Engineer: How does a helical minibinder grip a site made of loops, where aromatic rings sit among glycines, polar side chains and acids? The target is O-acetyl-ADP-ribose deacetylase from Planctomycetota.

Target sequence: MQINIQVGDVLEVAADVLISTANPWLNLSGGVNGAILSAVGPPIQEELHAHLRSQGISSVPAGTVVQSSSGNLPFDCILHAVAIDPFYDSTVDLVRHTVVTALELAIKAGATTISTPTLATGYGPMSIADFGTAVAPLASESRFDGLSLTIVVRSEEHRSELSEAISVAQTQT

Starting binder: SYKAEQKAKLKRAVQRLAAQYVDGVISERAHKFLAQQLLEHYTSITGEDPDEFRPEFERMVAEALAAA

Computed backbone of the complex, before any changes:
């Protein structure tokens, strides 16, 4: 899998699939997921709440990924990745598992290009470097060959931090 | 203890949520909804009565907002 890093707004970086931040209640509250709600409108929030109702649950476990439509955003669909627990805690292993789940769903959807923000770095405890540590080993996994993952960060400083973390994690294997 | 550990986790979550609200990342409505979910989750896993714990929880939220 090719990993790219870009500075900008993740909602403007076109790809086959967008991975988005999510909380266990699938409530599009702020940050990237709040921006999705503002851009698309209430129907996308209803899709996620309908998912909870169809399963008779009020929240999903950490590591869950839920697909929705994308409205007018430049993606075929959105994968809402719950990389935090109900107390907003996370780990490198949880983030990695959640990204793996999202990439498997992207493959099932016929995607080859995927855009993502960093996960668990807003409400959650993860640094930009921790996200880099989580995703770095995925680049060499043969099941993801032919995929292109673009990680979109908000600043050049975050891009440099992420690039260094990925490089360091890859040299420790 | 389990309850003390879960209360420490709750306090950190309340602090992170308050920071998001004060920074303008989430609206007041989103903050109230998510705070209620934290209370319900904590009381569910500890077995505490949400109505009896609510005054302590509201103090925790107020302290987090003041510190943010």
């Amino acid at each position: 899998m090719q990993i790219n890093i870009q500075v900008g707004d993740v909602l403007e970086v076109a790809a086959d699939v967008l991975i988005s931040t999510a909380n266990p209640w699938l409530n599009l509250s702020g940050g990237v997921n709040g921006a999705i709600l503002s851009a698309v409108g209430p129907p996308i929030q209803e899709e996620l709440h309908a998912h909870l109702r169809s399963q008779g649950i009020s929240s999903v476990p950490a590591g869950t990924v839920v697909q929705s439509s994308s409205g007018n955003l430049p993606f075929d669909c959105i994968l809402h990745a719950v990389a935090i627990d109900p107390f907003y805690d996370s780990t490198v292993d949880l983030v990695r598992h959640t990204v793996v789940t999202a990439l498997e769903l992207a493959i099932k959807a016929g995607a080859t290009t995927i855009s993502t923000p960093t996960l668990a770095t807003g409400y959650g405890p993860m640094s930009i470097a921790d996200f880099g540590t989580a995703v770095a080993p995925l680049a060499s996994e043969s099941r993801f060959d032919g995929l292109s993952l673009t990680i979109v960060v908000r600043s050049e400083e975050h891009r440099s931090e992420l690039s260094e973390a990925i490089s360091v994690a890859q040299t420790q294997t | 203890s389990y309850k003390a550990e879960q209360k420490a986790k709750l306090k950190r979550a309340v602090q992170r949520l308050a920071a998001q609200y004060v920074d303008g990342v989430i609206s007041e409505r989103a903050h109230k909804f998510l705070a209620q979910q934290l209370l319900e989750h904590y009381t569910s896993i500890t077995g505490e009565d949400p109505d009896e714990f609510r005054p302590e929880f509201e103090r925790m939220v107020a302290e987090a907002l003041a510190a943010a």

Analyst: It has to cover the rings without stranding polar groups away from water. All structures and outcomes here are computed, so statements about binding describe predicted interface quality, untested by experiment.

At the start, binder K9, L10 and A13 on helix 1 join L38, H41, Y42 and I45 on helix 2 around target F87. Binder L34 and Q37 lie against target W25.

Engineer: What does L17K+Q20L do on helix 1?

Analyst: That candidate ranks far lower than the start. Lysine keeps the contact with target Y88 and adds a hydrogen bond to the target's Y123 backbone. Leucine at 20 still meets that residue but gives up glutamine's bond to the target's G122 backbone. That loss or a partly buried charge could be responsible.

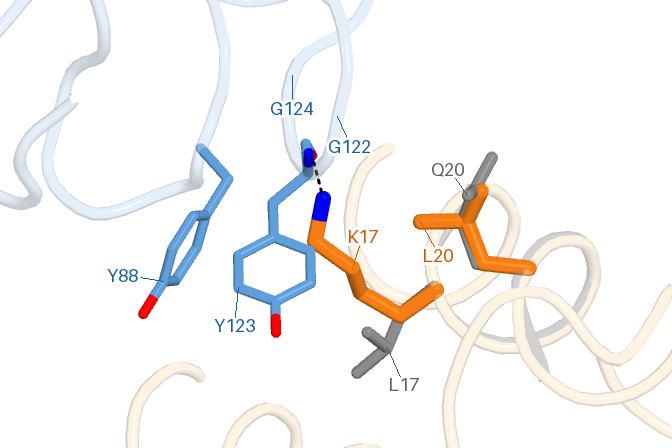
L17K+Q20L near target Y88, G122 and Y123, with old side chains gray, new ones orange and target residues blue. Only one of the repeated predictions is pictured each time, with dashes for its possible hydrogen bonds; some don't hold up in repeat predictions, and the text doesn't count them.

Engineer: And K9Y+R16Y?

Analyst: It is predicted to diminish binding sharply. Binder K9 and R16 rest on target F87 and P125, respectively, but with tyrosines the binder has no reliable placement. Rigid rings may fit poorly where flexible, positive chains lie.

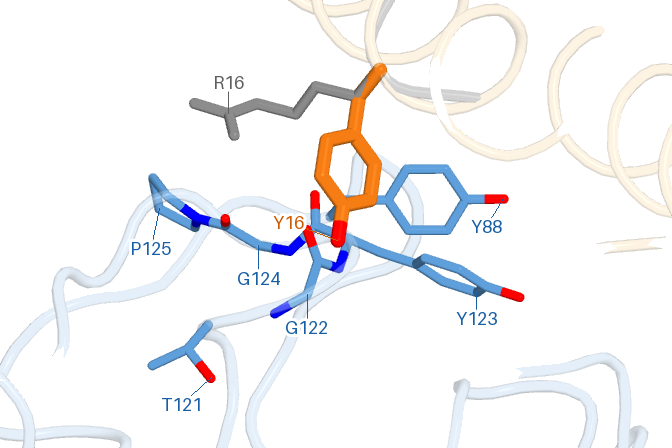
R16Y overlaid on the earlier pose, near target Y88, Y123 and P125.

Engineer: What about H41Q on helix 2?

Analyst: This swap is expected to reduce affinity greatly. Histidine sits against target P86 and F87, and glutamine yields no dependable pose. The flat ring probably supplies packing that a flexible amide cannot.

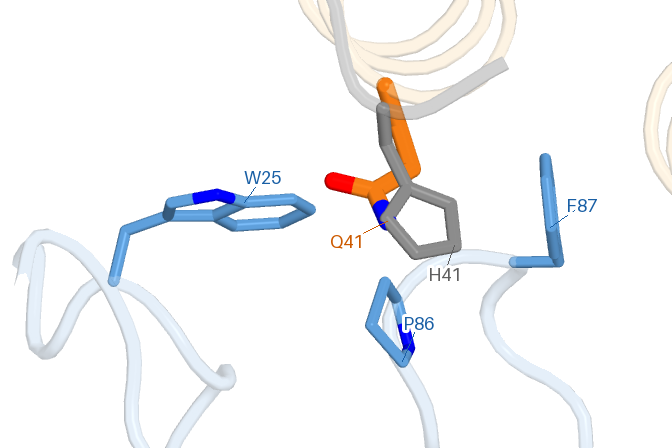
H41Q beside target W25, P86 and F87.

Engineer: How does R16E+I45Y fare?

Analyst: It is far less likely to bind, by the model. One swap reverses the charge beside target P125, and the other enlarges a residue touching target F87. The resulting pose is too uncertain to separate their effects.

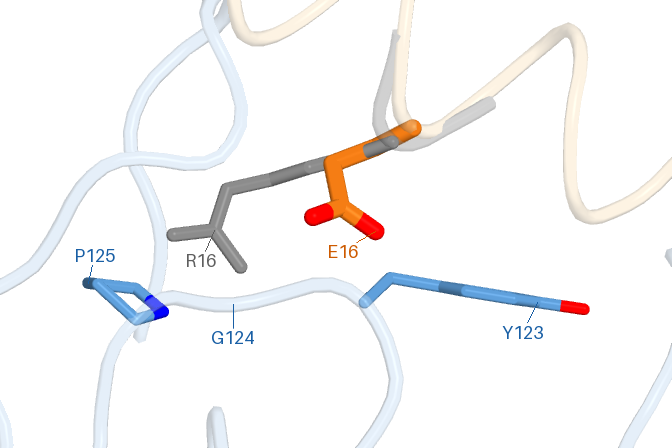
R16E near target Y123, G124 and P125.

Engineer: And L17M alone?

Analyst: It ranks lower. Leucine touches target Y88, whereas methionine finds no stable partner. Binder L34 shifts from target W25 to Y88, and binder F33 and Y42 lose contacts, suggesting that leucine helps seat both helices.

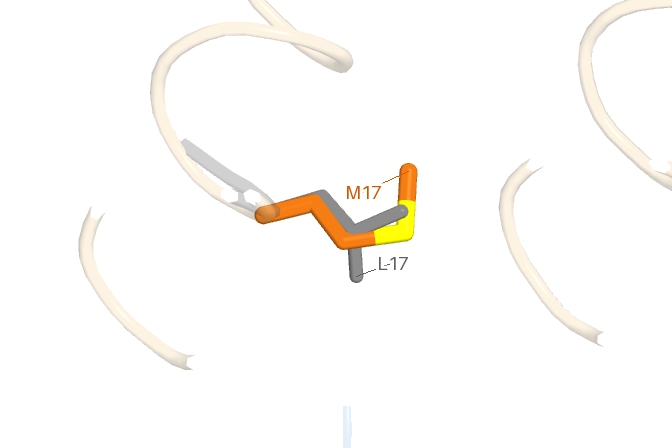
L17M, with the old binder overlaid on the new pose.

Engineer: What happens with K9L+L10N?

Analyst: Binding is predicted to diminish greatly. Both original residues flank target F87, and the candidate cannot be placed with confidence. Losing the charge at 9 or the hydrocarbon surface at 10 may unsettle that enclosure.

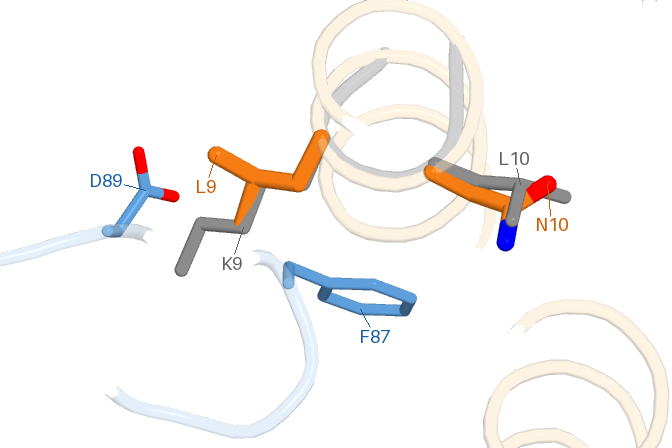
K9L+L10N overlaid on the earlier pose, beside target F87 and D89.

Engineer: And K9R+A19V?

Analyst: This pair is expected to enhance affinity, and it becomes the incumbent. Arginine retains lysine's packing against target F87 and adds salt bridges to target D85 and D89, plausibly because its broad charged tip can span both acids. Neither alanine nor valine at 19 makes a consistent contact here. Arginine is the likelier contributor, though the swaps are not separated.

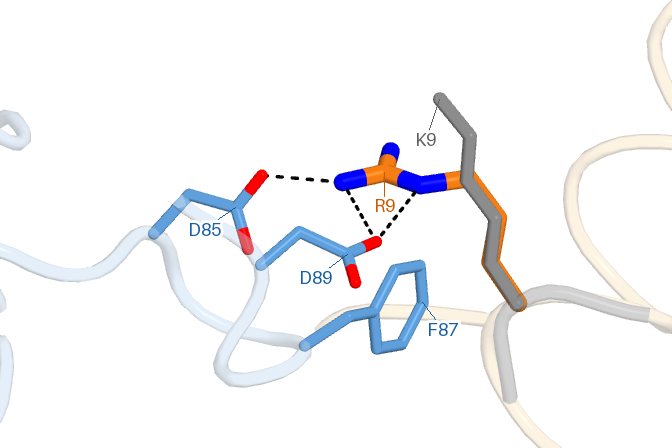
K9R beside target D85, F87 and D89.

Engineer: What does A30K+Q37E do on helix 2?

Analyst: It ranks far lower than the incumbent. Lysine forms a hydrogen bond to target S29, which alanine only grazes. Glutamate stays against target W25 and bonds to target Y88. However, binder R9 loses its bridge to target D89 and binder F33 leaves target N27, which may outweigh the gains.

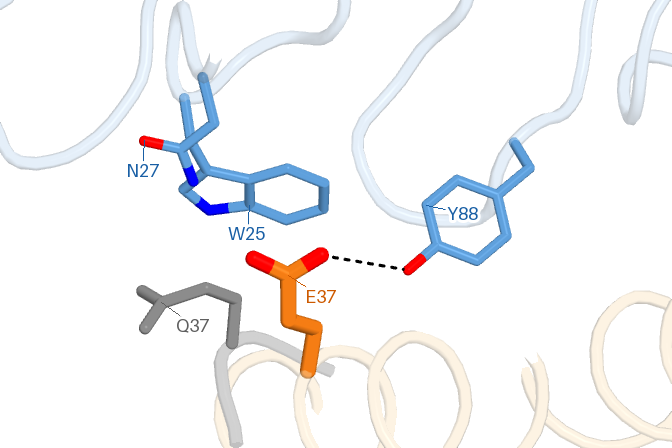
Q37E among target W25, N27 and Y88.

Engineer: How about A13E+L38R?

Analyst: By the model, binding is much less likely. Alanine and leucine both touch target F87, and their replacements give no trustworthy pose. Larger, charged groups probably suit this nonpolar pocket poorly.

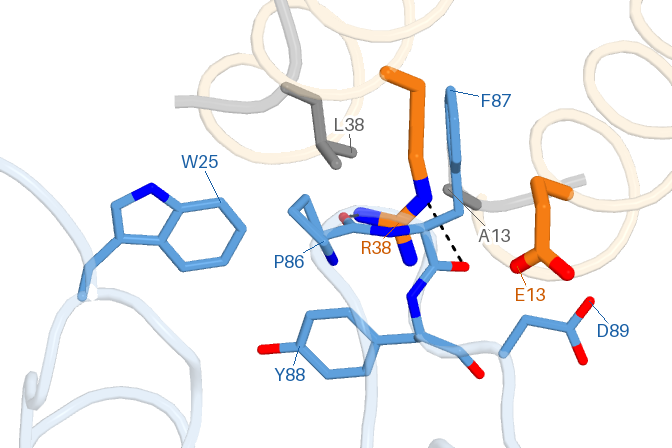
A13E+L38R around target F87, Y88 and D89.

Engineer: And A30V+L34Q?

Analyst: The pair is expected to reduce affinity substantially. Valine, like alanine, only brushes target S29. Glutamine trades leucine's packing against target W25 for a hydrogen bond to target Y88, possibly poor compensation for uncovering the tryptophan.

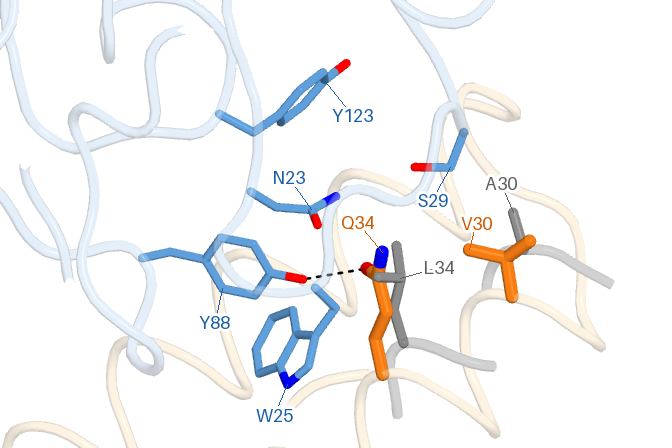
A30V+L34Q near target W25, S29 and Y88.

Engineer: What about L34Y+Q37H?

Analyst: It is predicted to diminish binding steeply. Both positions keep their contact with target W25, and tyrosine adds hydrogen bonds to target N23, N27 and S29. The contacts do not explain this result.

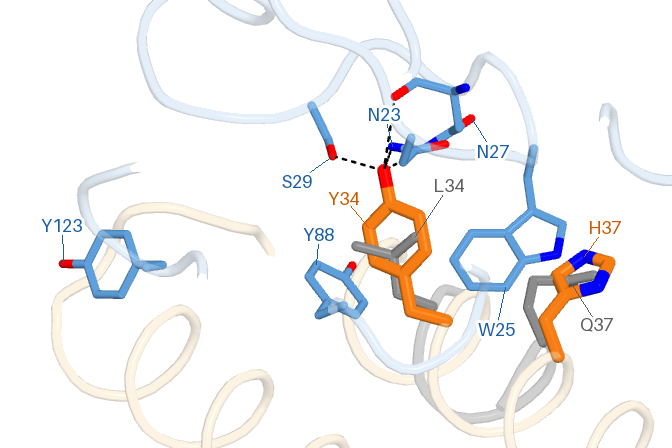
L34Y+Q37H beside target N23, W25, N27 and S29.

Engineer: How does R9L+L10Q compare?

Analyst: It ranks much lower. The incumbent's residues both touch target F87, while this candidate has no settled pose. Leucine cannot form arginine's salt bridges to target D85 and D89, a likely part of the cost.

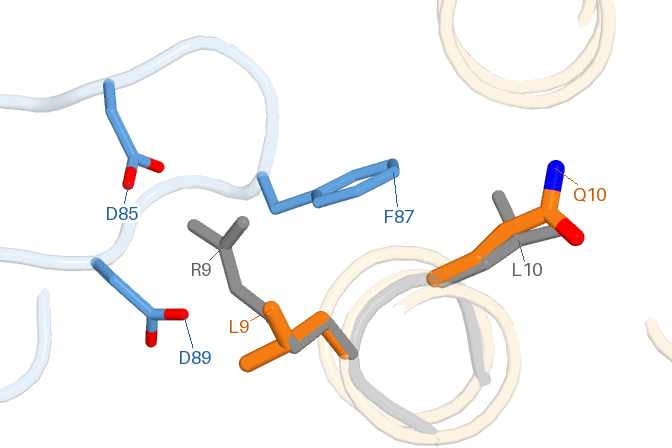
R9L+L10Q overlaid on the earlier pose, near target D85, F87 and D89.

Engineer: And A30V+F33N?

Analyst: That candidate is less likely to bind, by the model. Phenylalanine lies across target W25 and N27, but neither new residue holds a contact, and binder L34 also leaves the tryptophan. Losing the ring is a plausible cause, although valine may contribute.

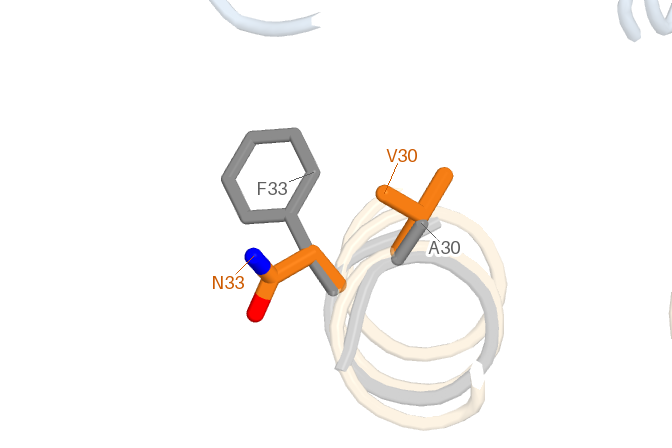
A30V+F33N, with the old binder overlaid on the new pose.

Engineer: What comes of L17F+L34T?

Analyst: It is expected to reduce affinity markedly. In the incumbent, binder L17 only skims target Y88, and binder L34 covers target W25. Both replacements settle against target Y88 and Y123, while binder A13 loses target F87 and binder R16 loses a salt bridge to target D89. The interface seems to shift toward the tyrosines at the expense of its other anchors.

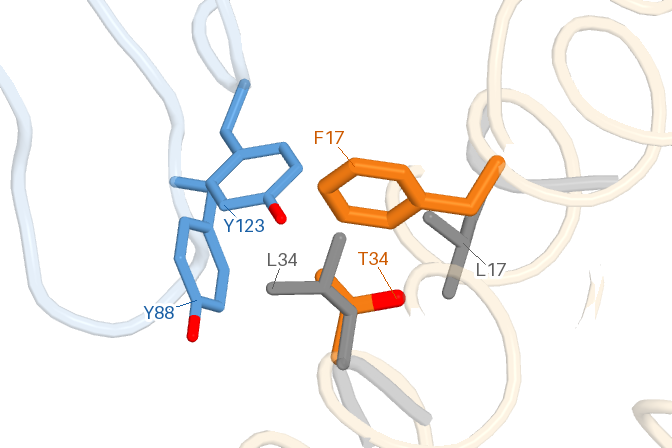
L17F+L34T near target Y88 and Y123, with the old binder overlaid on the new pose.

Engineer: And L10Q alone?

Analyst: It ranks lower. Glutamine still touches target F87, but its polar amide is probably a poorer partner for the ring than leucine. The drop is smaller than with R9L+L10Q, which supports a role for binder R9.

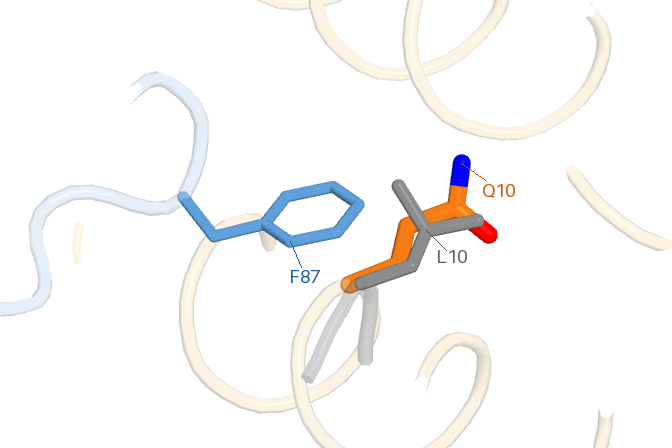
L10Q beside target F87.

Engineer: What about A30N?

Analyst: This swap is predicted to boost binding and joins the incumbent. Where alanine scarcely reaches target S29, asparagine rests against it and forms hydrogen bonds to its backbone and to target N27. Binder D23 also gains contact with target Y123. A short amide appears to match this polar loop without displacing neighboring contacts.

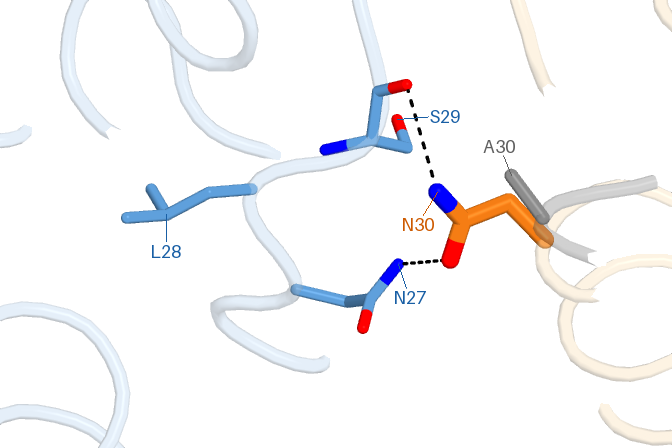
A30N beside target N27, L28 and S29.

Engineer: How does Q37K fare?

Analyst: It ranks about level, so the incumbent keeps glutamine. Either side chain lies against target W25, perhaps through its hydrocarbon stem, although with lysine binder F33 loses contact with that ring.

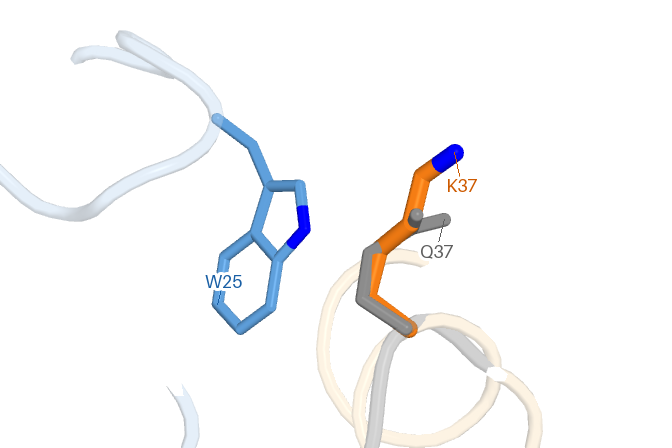
Q37K beside target W25.

Engineer: And Q20M+L38V?

Analyst: The model makes this candidate more likely to bind, and both swaps are kept. Methionine takes over glutamine's contact with target Y123, valine preserves leucine's with target F87, and binder L17 regains packing against target Y88. Methionine may suit the aromatic surface, or the smaller valine may allow closer seating, but neither can be credited alone.

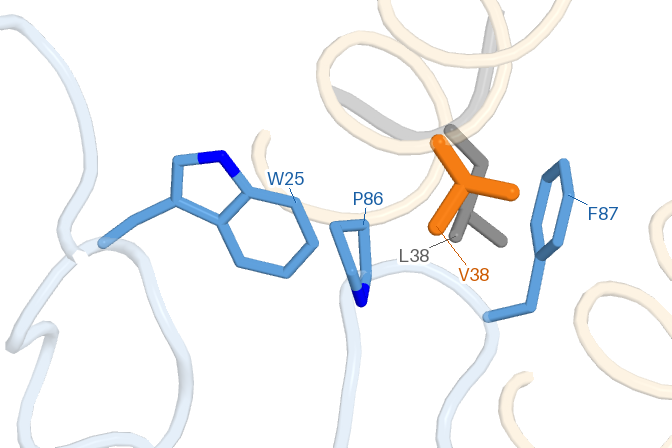
L38V near target W25, P86 and F87.

Engineer: Which design is best overall?

Analyst: The one carrying K9R+A19V+Q20M+A30N+L38V. It ranks far higher than the start, with a confidently predicted interface.

Final binder: SYKAEQKARLKRAVQRLAVMYVDGVISERNHKFLAQQVLEHYTSITGEDPDEFRPEFERMVAEALAAA

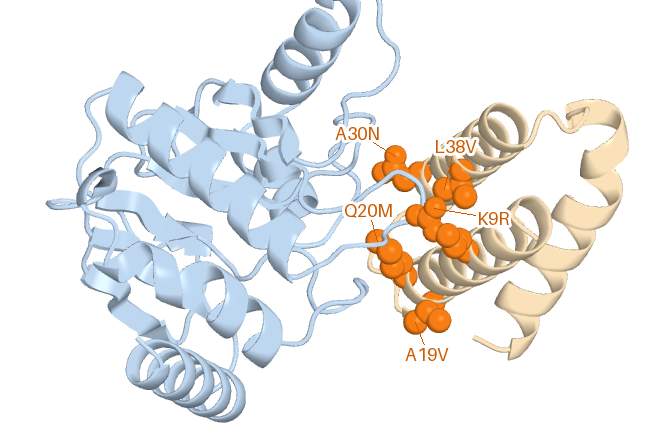
The final complex, with the target pale blue, the binder pale orange and side chains changed from the start as orange spheres.

Engineer: What does this target want from a binder?

Analyst: The predictions favor a largely nonpolar pocket around target F87, built from binder L10, A13, V38, H41, Y42 and I45, with single swaps supporting leucine at 10 and the ring at 41. Beside it they favor positive charge, with binder R9 bridging target D85 and D89, and binder R16 also pairing with the latter.

Target W25 takes binder F33 and L34, with glutamine or lysine at 37. Target Y88 takes leucine at binder position 17, and target Y123 meets binder V19, M20 and D23. For the target's N27 and S29, the predictions favor a short amide at binder position 30.

They disfavor candidates that put charge inside the pocket, remove the positive residues beside it, or replace the nonpolar cover on the tryptophan with polar groups, even when new hydrogen bonds appear.